Student: How does a small helical protein grip a site made mostly of loops, where nonpolar side chains lie among polar ones and exposed backbone?

Tutor: It has to cover the greasy patches while replacing the hydrogen bonds that any buried polar group used to make with water. Here the target is tRNA lysidine(34) synthetase TilS from Oceanobacillus massiliensis, possibly just one domain of it, and the binder is a 67-residue miniprotein. All the structures and binding outcomes are computed predictions, not assay measurements.

Student: The target's sequence is: MTIPGKVALPDGSTITANFAEHNTEADDFSHSIPAEQVTLPLHIRTRRPGDRMSWKGLNGSKKLKDIFIDAKIPLSERETWPLVTDAQEEILWLVGLKKGQANTQQKQGPAIRLYFEKGNI

The starting binder, our first template, is: QPSIAEIVAEMRRELPAMPDKIFDRFEKSLLAAKSKEEKENAIQLFIHLAKVLGIPYSEEPFDKLRQ

Co-folded model of the target and the binder:
Amino acid sequence: MTIPGKVALPDGSTITANFAEHNTEADDFSHSIPAEQVTLPLHIRTRRPGDRMSWKGLNGSKKLKDIFIDAKIPLSERETWPLVTDAQEEILWLVGLKKGQANTQQKQGPAIRLYFEKGNI
Amino acid sequence: QPSIAEIVAEMRRELPAMPDKIFDRFEKSLLAAKSKEEKENAIQLFIHLAKVLGIPYSEEPFDKLRQ
């Protein structure tokens, strides 16, 4: 996906990406990624076997399966659950559930801001 | 035409204040780009970083990359 840009999901939901000047964390349905930590392009996809994520405070990485289990996400929803990667396939955001690792230096710098909006079909 | 690596190498020499990690990500983004739009997106990210960091730059290397 390009930035600025918007991608429609099969259920009518959207993911929007913009350049931003500050890292502002609003809620579970928005995420700011420090611009100096991003390798473009971004990709929106669903999980693949063996996918893992890391985040601040986690020693190592965790399987997406275990993140879904811990969040009590029904099995029927997991195969269609959106996630965002960078060009190197690093998972930056499991939408609405888990934000990837962030560098604290980026809170005051340029960012890429992601938004998720639920669709109303 | 010069390669992406050659253009970026010249940019590193011309912009010593830009951190090497930012150049590393920029080059990877240019190589991963599969369209003119994705390439322009990588260029705009680099320009955004240069502006915020107060690093002056010329447009010439970006024009070469856009070809």

The first trial is I22N. The binder's Ile22, in helix 2, rests against the target's Glu36. How does the change affect the favourability of binding?

Tutor: It is predicted to be about the same, so the template stays. Asn22 only grazes Glu36, which suggests that the isoleucine's contact contributes little.

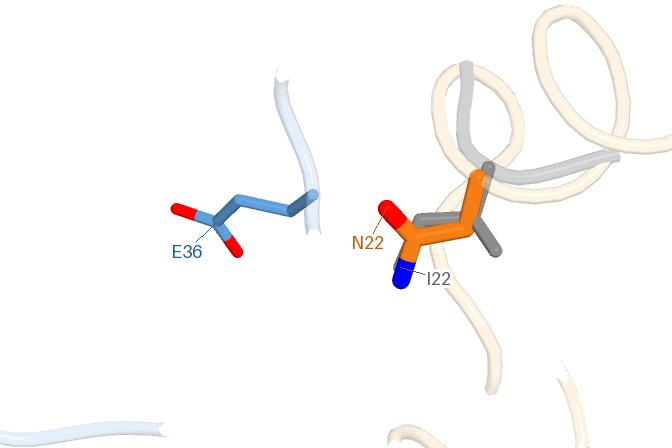
I22N beside the target's Glu36, with the old side chain gray, the new one orange and target residues blue. The close-ups each come from a single predicted structure, whose polar contacts are dashed; the text follows the consensus of the predictions, so the two can differ.

Student: The binder's Glu38, in helix 3, lies against the target's Pro41. In what direction, if any, does E38Q move binding?

Tutor: Sharply downward, in the prediction, and the binder has no reliable placement. Glutamine keeps the shape but drops the negative charge, so the charge may matter, though a contact with proline doesn't explain why.

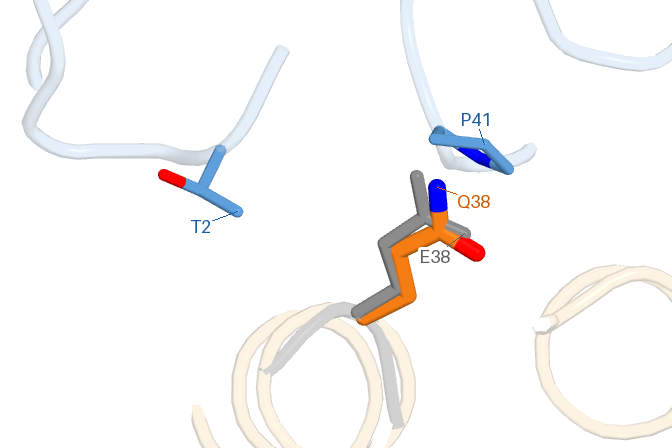
E38Q, overlaid on the template's pose, near the target's Thr2 and Pro41.

Student: Next door, the binder's Glu37 just brushes the target's Thr2. Is E37L a favourable change?

Tutor: No, it is predicted to be very unfavourable, leaving the binding position uncertain. Leucine may be poorly suited to a wet edge of the interface, but so faint a contact hardly accounts for the size of the loss.

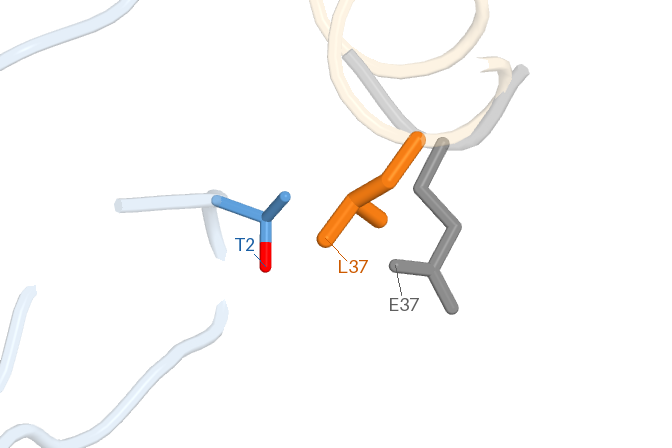
E37L, overlaid on the template's pose, near the target's Thr2.

Student: Further along helix 3, Val52 sits against the target's Pro110. Does V52L damage binding?

Tutor: It does; predicted binding suffers badly, and no trustworthy arrangement emerges. Leucine reaches further than valine, and there is probably no room for it against the rigid proline ring.

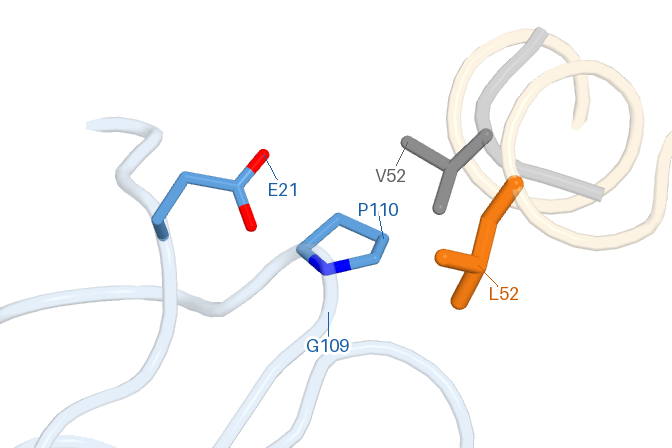
V52L with the target's Glu21, Gly109 and Pro110.

Student: The binder's Leu53, also in helix 3, has no lasting contact with the target. With L53K, would the binder hold on more firmly?

Tutor: Yes, more firmly, as modelled, and L53K enters the template. Lys53 forms a salt bridge with the target's Glu36. Its long, positively charged side chain seems to make use of an acid that leucine could not pair with.

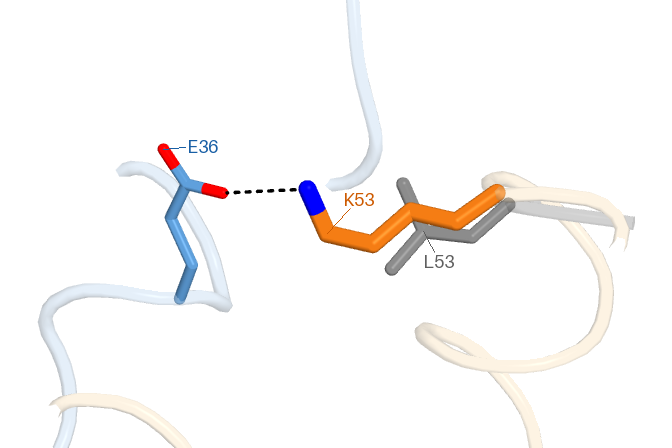
L53K with the target's Glu36.

Student: Arg25, in the binder's helix 2, hydrogen-bonds to the backbone of the target's Glu36 and Gln37, and leans on Gln37 and Val38. Gain, loss or no change from R25H?

Tutor: A large predicted loss, with no dependable pose. Histidine is shorter and mostly uncharged, so it probably cannot reach the backbone carbonyls as arginine's guanidinium group does.

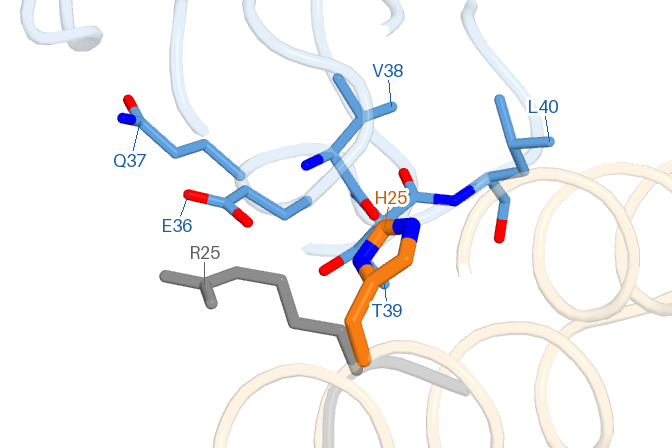
R25H, overlaid on the template's pose, beside the target's loop from Glu36 to Leu40.

Student: In this template, Leu49 of helix 3 touches the target's Ala35 and Glu36. What does L49I do to the favourability of binding?

Tutor: It goes up a great deal in the prediction, and L49I is carried forward. Ile49 keeps both contacts and adds the target's Pro110. Elsewhere, the binder's Gln44 meets the target's Phe19, Leu45 meets the target's Ile112, and His48 hydrogen-bonds to the backbone of the target's Ala20. Isoleucine branches closer to the main chain, which may let the whole helix sit more snugly.

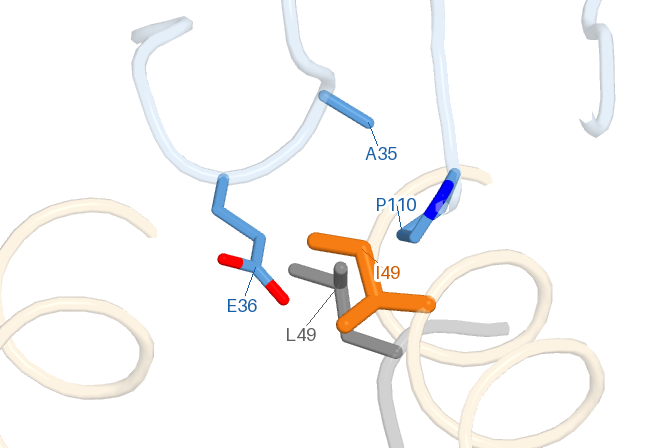
L49I with the target's Ala35, Glu36 and Pro110.

Student: The binder's Ser29, in helix 2, touches the target's Leu40 and hydrogen-bonds to its backbone. Which way does S29W move binding?

Tutor: Steeply downward, by prediction, and the binder finds no convincing position. Tryptophan removes the hydroxyl and probably puts a large ring where only a small side chain fits.

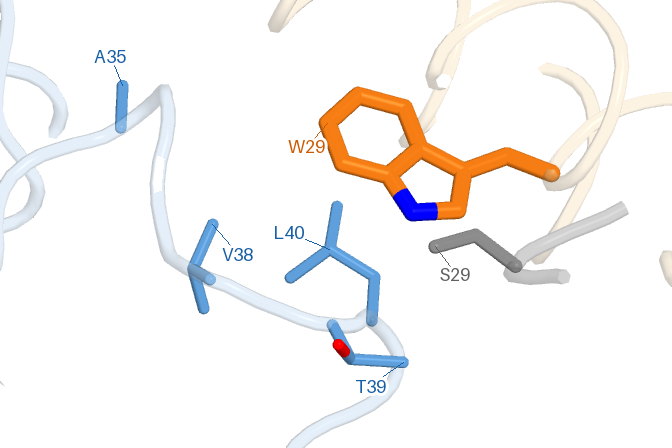
S29W with the target's Ala35, Val38, Thr39 and Leu40.

Student: The binder's Glu37 now rests against the target's Thr2. Is E37N favourable?

Tutor: No, the prediction is unfavourable. Asn37 keeps no consistent contact with the target. Since both leucine and asparagine fall short, polarity alone seems insufficient, and glutamate's reach or charge may be what counts.

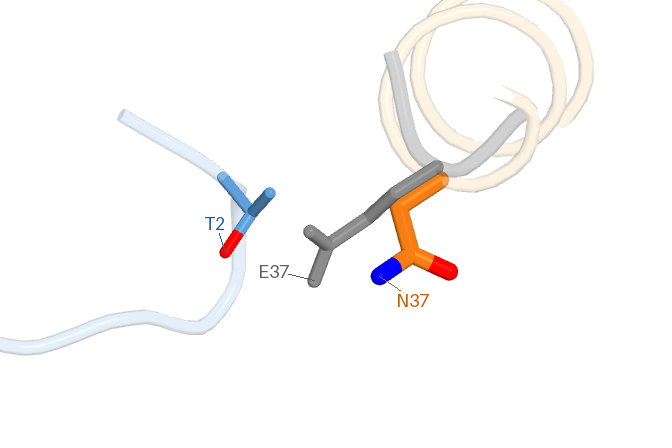
E37N near the target's Thr2.

Student: Asp63, in the binder's helix 4, makes no regular contact with the target. Does D63E do any damage?

Tutor: It doesn't; predicted binding is stable, and the template stays as it is. Glu63 is also clear of the target, so lengthening this acid presumably alters little.

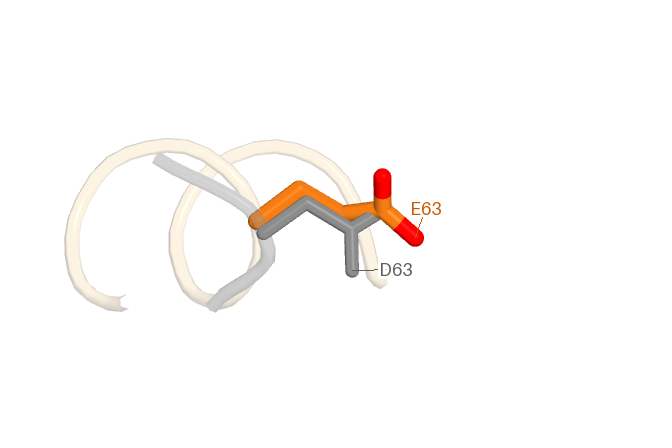
D63E, with no target residue close enough to be drawn.

Student: The binder's Pro61, in the same helix, is also away from the target. Would P61H make the grip firmer?

Tutor: No, the modelled grip is about as firm as before, and the change is not kept. His61 gains no lasting partner on the target, and proline's rigidity appears dispensable here.

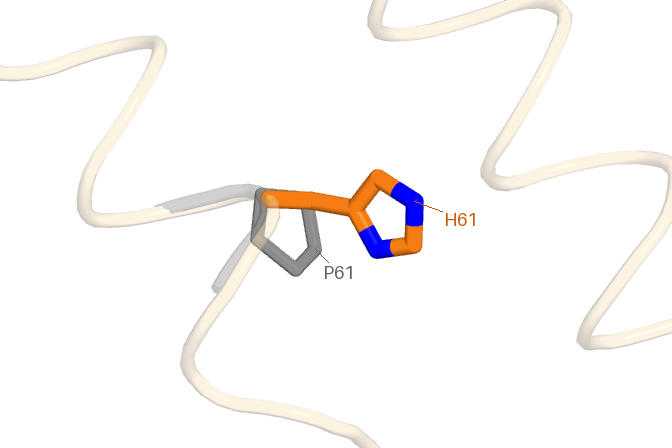
P61H, with no target residue near enough to show.

Student: The binder's Arg25 currently hydrogen-bonds to the backbone of the target's Glu36 and touches Gln37. Gain, loss or no change from R25F?

Tutor: A heavy loss is predicted, with the pose left in doubt. Phenylalanine has no side-chain donor, so it would cover the target's backbone without satisfying it.

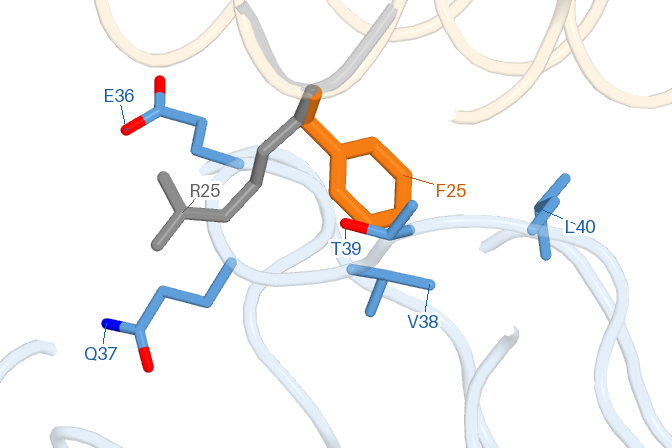
R25F, overlaid on the template's pose, beside the target's loop from Glu36 to Leu40.

Student: The binder's Glu38 still lies against the target's Pro41. How does E38I affect the favourability of binding?

Tutor: It falls a long way in the prediction. Ile38 still touches Pro41, while the binder's Leu45 loses the target's Val38. Covering the proline is apparently not enough. Like glutamine, isoleucine lacks the negative charge.

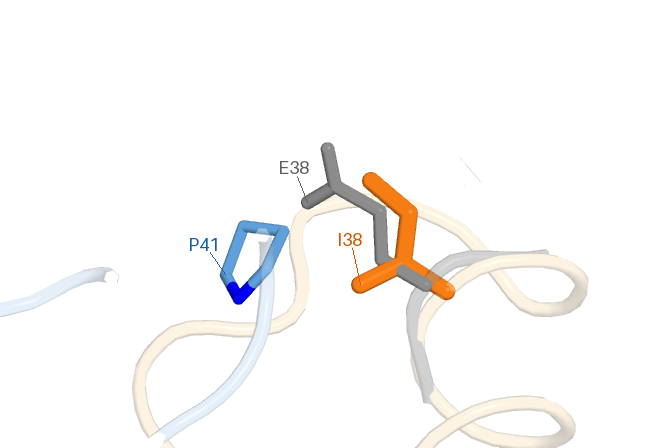
E38I with the target's Pro41.

Student: In what direction does R25W move binding? It replaces the binder's arginine that meets the target's Glu36 backbone and Gln37.

Tutor: Far downward, as computed, with no credible placement. Tryptophan has a donor, but it is fixed in a bulky, neutral ring that probably cannot mimic arginine's flexible reach.

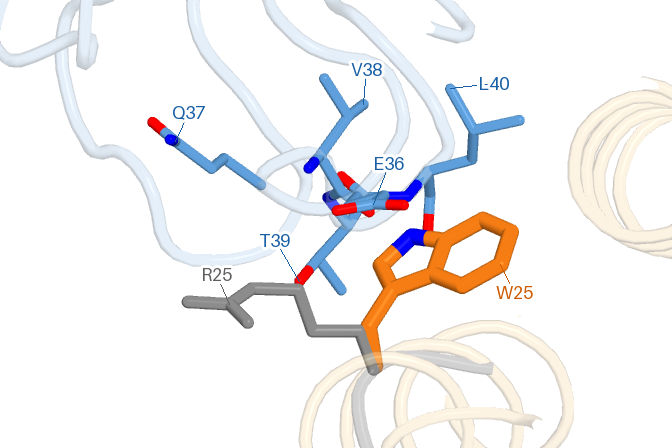
R25W, overlaid on the template's pose, beside the target's loop from Glu36 to Leu40.

Student: What about E38D, which shortens the binder's acid against the target's Pro41? Is that favourable?

Tutor: It is predicted to be neutral, so the template keeps Glu38. Asp38 still touches Pro41, and the target's Met1 gains a contact with the binder's Glu37 and a backbone hydrogen bond with the binder's Asn41. With aspartate tolerated and glutamine and isoleucine not, the charge looks more important than the length, although no salt bridge shows up to explain it.

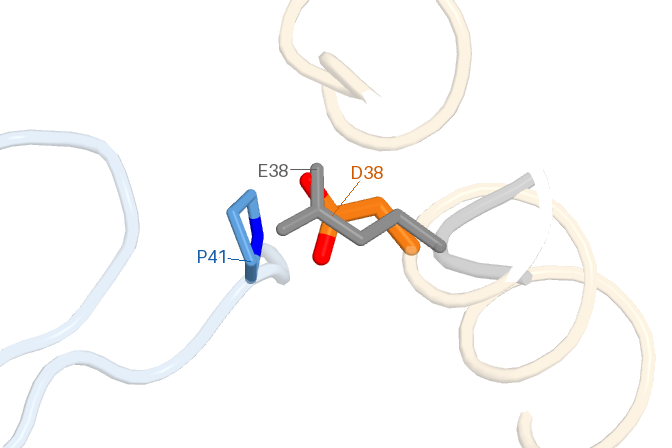
E38D with the target's Pro41.

Student: Back at the binder's Ile22, which rests on the target's Glu36, does I22Y harm binding?

Tutor: It doesn't; predicted binding improves, and I22Y joins the template. Tyr22 lies against Glu36, the binder's Pro19 now touches that residue too, and the binder's Lys53 reaches the target's Pro110. Asparagine made little difference here, so the benefit may come from the broad ring filling out this edge of the interface.

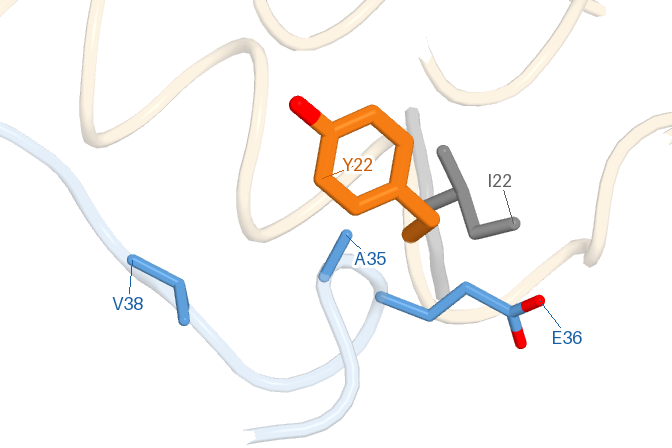
I22Y with the target's Ala35, Glu36 and Val38.

Student: In this template, Arg25 touches the target's Gln37 and hydrogen-bonds to its backbone and to the target's Thr39. Would the binder hold more firmly with R25G?

Tutor: No, much less firmly, according to the prediction. Gly25 has no steady hold on the target. The target's Glu36 gains a salt bridge with the binder's Lys21 and a hydrogen bond with Tyr22, but loses the Lys53 salt bridge and its contacts with Pro19 and Ile49. Glycine can loosen a helix, but since the rings fare badly too, the likeliest common cause is the loss of arginine's hydrogen bonds.

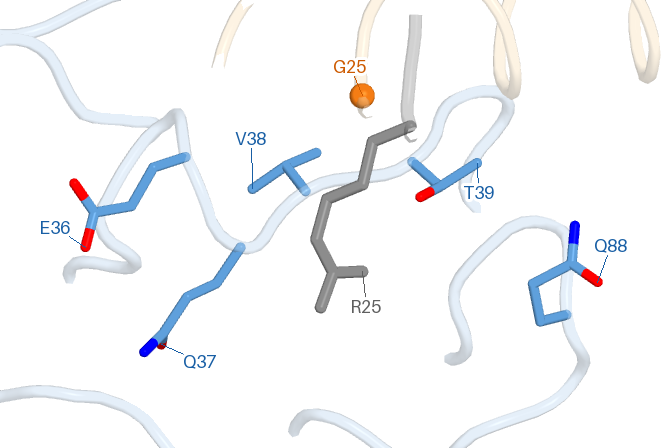
R25G with the target's Glu36, Gln37, Val38, Thr39 and Gln88.

Student: The binder's Asn41, in helix 3, touches the target's Thr2 and Ile3 and hydrogen-bonds to the Ile3 backbone. Gain, loss or no change from N41Q?

Tutor: A predicted loss. Gln41 touches Ile3 but gives up the hydrogen bond and Thr2. Contacts shift around the target's Ala35 and Glu36, while the binder's Arg25 loses its bond to the Gln37 backbone and the binder's Leu45 loses the target's Val38. The extra methylene probably carries the amide past its partner.

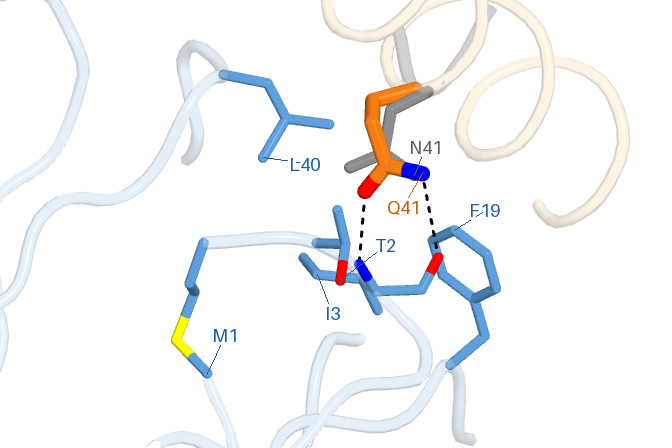
N41Q with the target's Met1, Thr2, Ile3, Phe19 and Leu40.

Student: Leu45, in the binder's helix 3, nestles among the target's Phe19, Ala35, Val38, Leu40 and Ile112. How does L45F affect the favourability of binding?

Tutor: It is essentially unaffected in the prediction, so Leu45 stays. Phe45 touches the same residues. The binder's Lys21 and Tyr22 pick up contacts, while its Pro19 and Ile49 lose the target's Glu36 and its Arg25 loses the bond to the Gln37 backbone. The hydrophobic patch seems to accept a ring, with gains and losses nearby roughly cancelling.

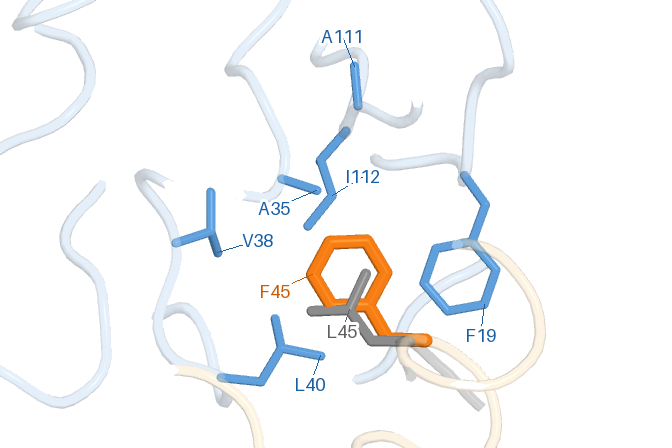
L45F with the target's Phe19, Ala35, Val38, Leu40 and Ile112.

Student: Which design comes out best overall?

Tutor: The one carrying I22Y/L49I/L53K. It is predicted to bind far better than the start, and its modelled interface is confident. Its sequence is: QPSIAEIVAEMRRELPAMPDKYFDRFEKSLLAAKSKEEKENAIQLFIHIAKVKGIPYSEEPFDKLRQ

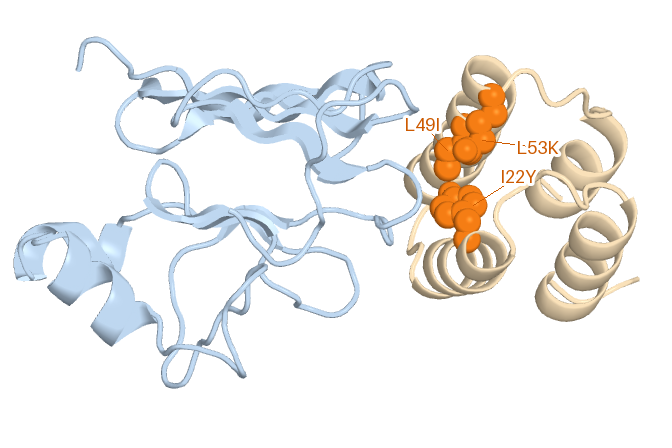
The whole final complex, with the target pale blue, the binder pale orange and the side chains that differ from the start as orange spheres.

Student: So what does this target want from a binder?

Tutor: The predictions favour a closely fitted helix 3, with leucine or phenylalanine at 45 on the hydrophobic patch, and isoleucine at 49 and valine at 52 against the target's Pro110. The binder's His48 also bonds to the backbone of the target's Ala20 and Ala111, though no trial varies it.

Around that core, they favour hydrogen bonds of the right reach to the target's backbone, from arginine at 25, serine at 29 and asparagine at 41. The target's Glu36 is best met by lysine at 53 and tyrosine at 22. Glutamate is preferred at binder position 37 and either acid at 38, for reasons the contacts leave unclear, while the changes tried at 61 and 63 matter little.

They argue against rings or glycine at binder position 25, bulk at 29, longer side chains at 41 or 52, and neutral replacements for the acids at 37 and 38.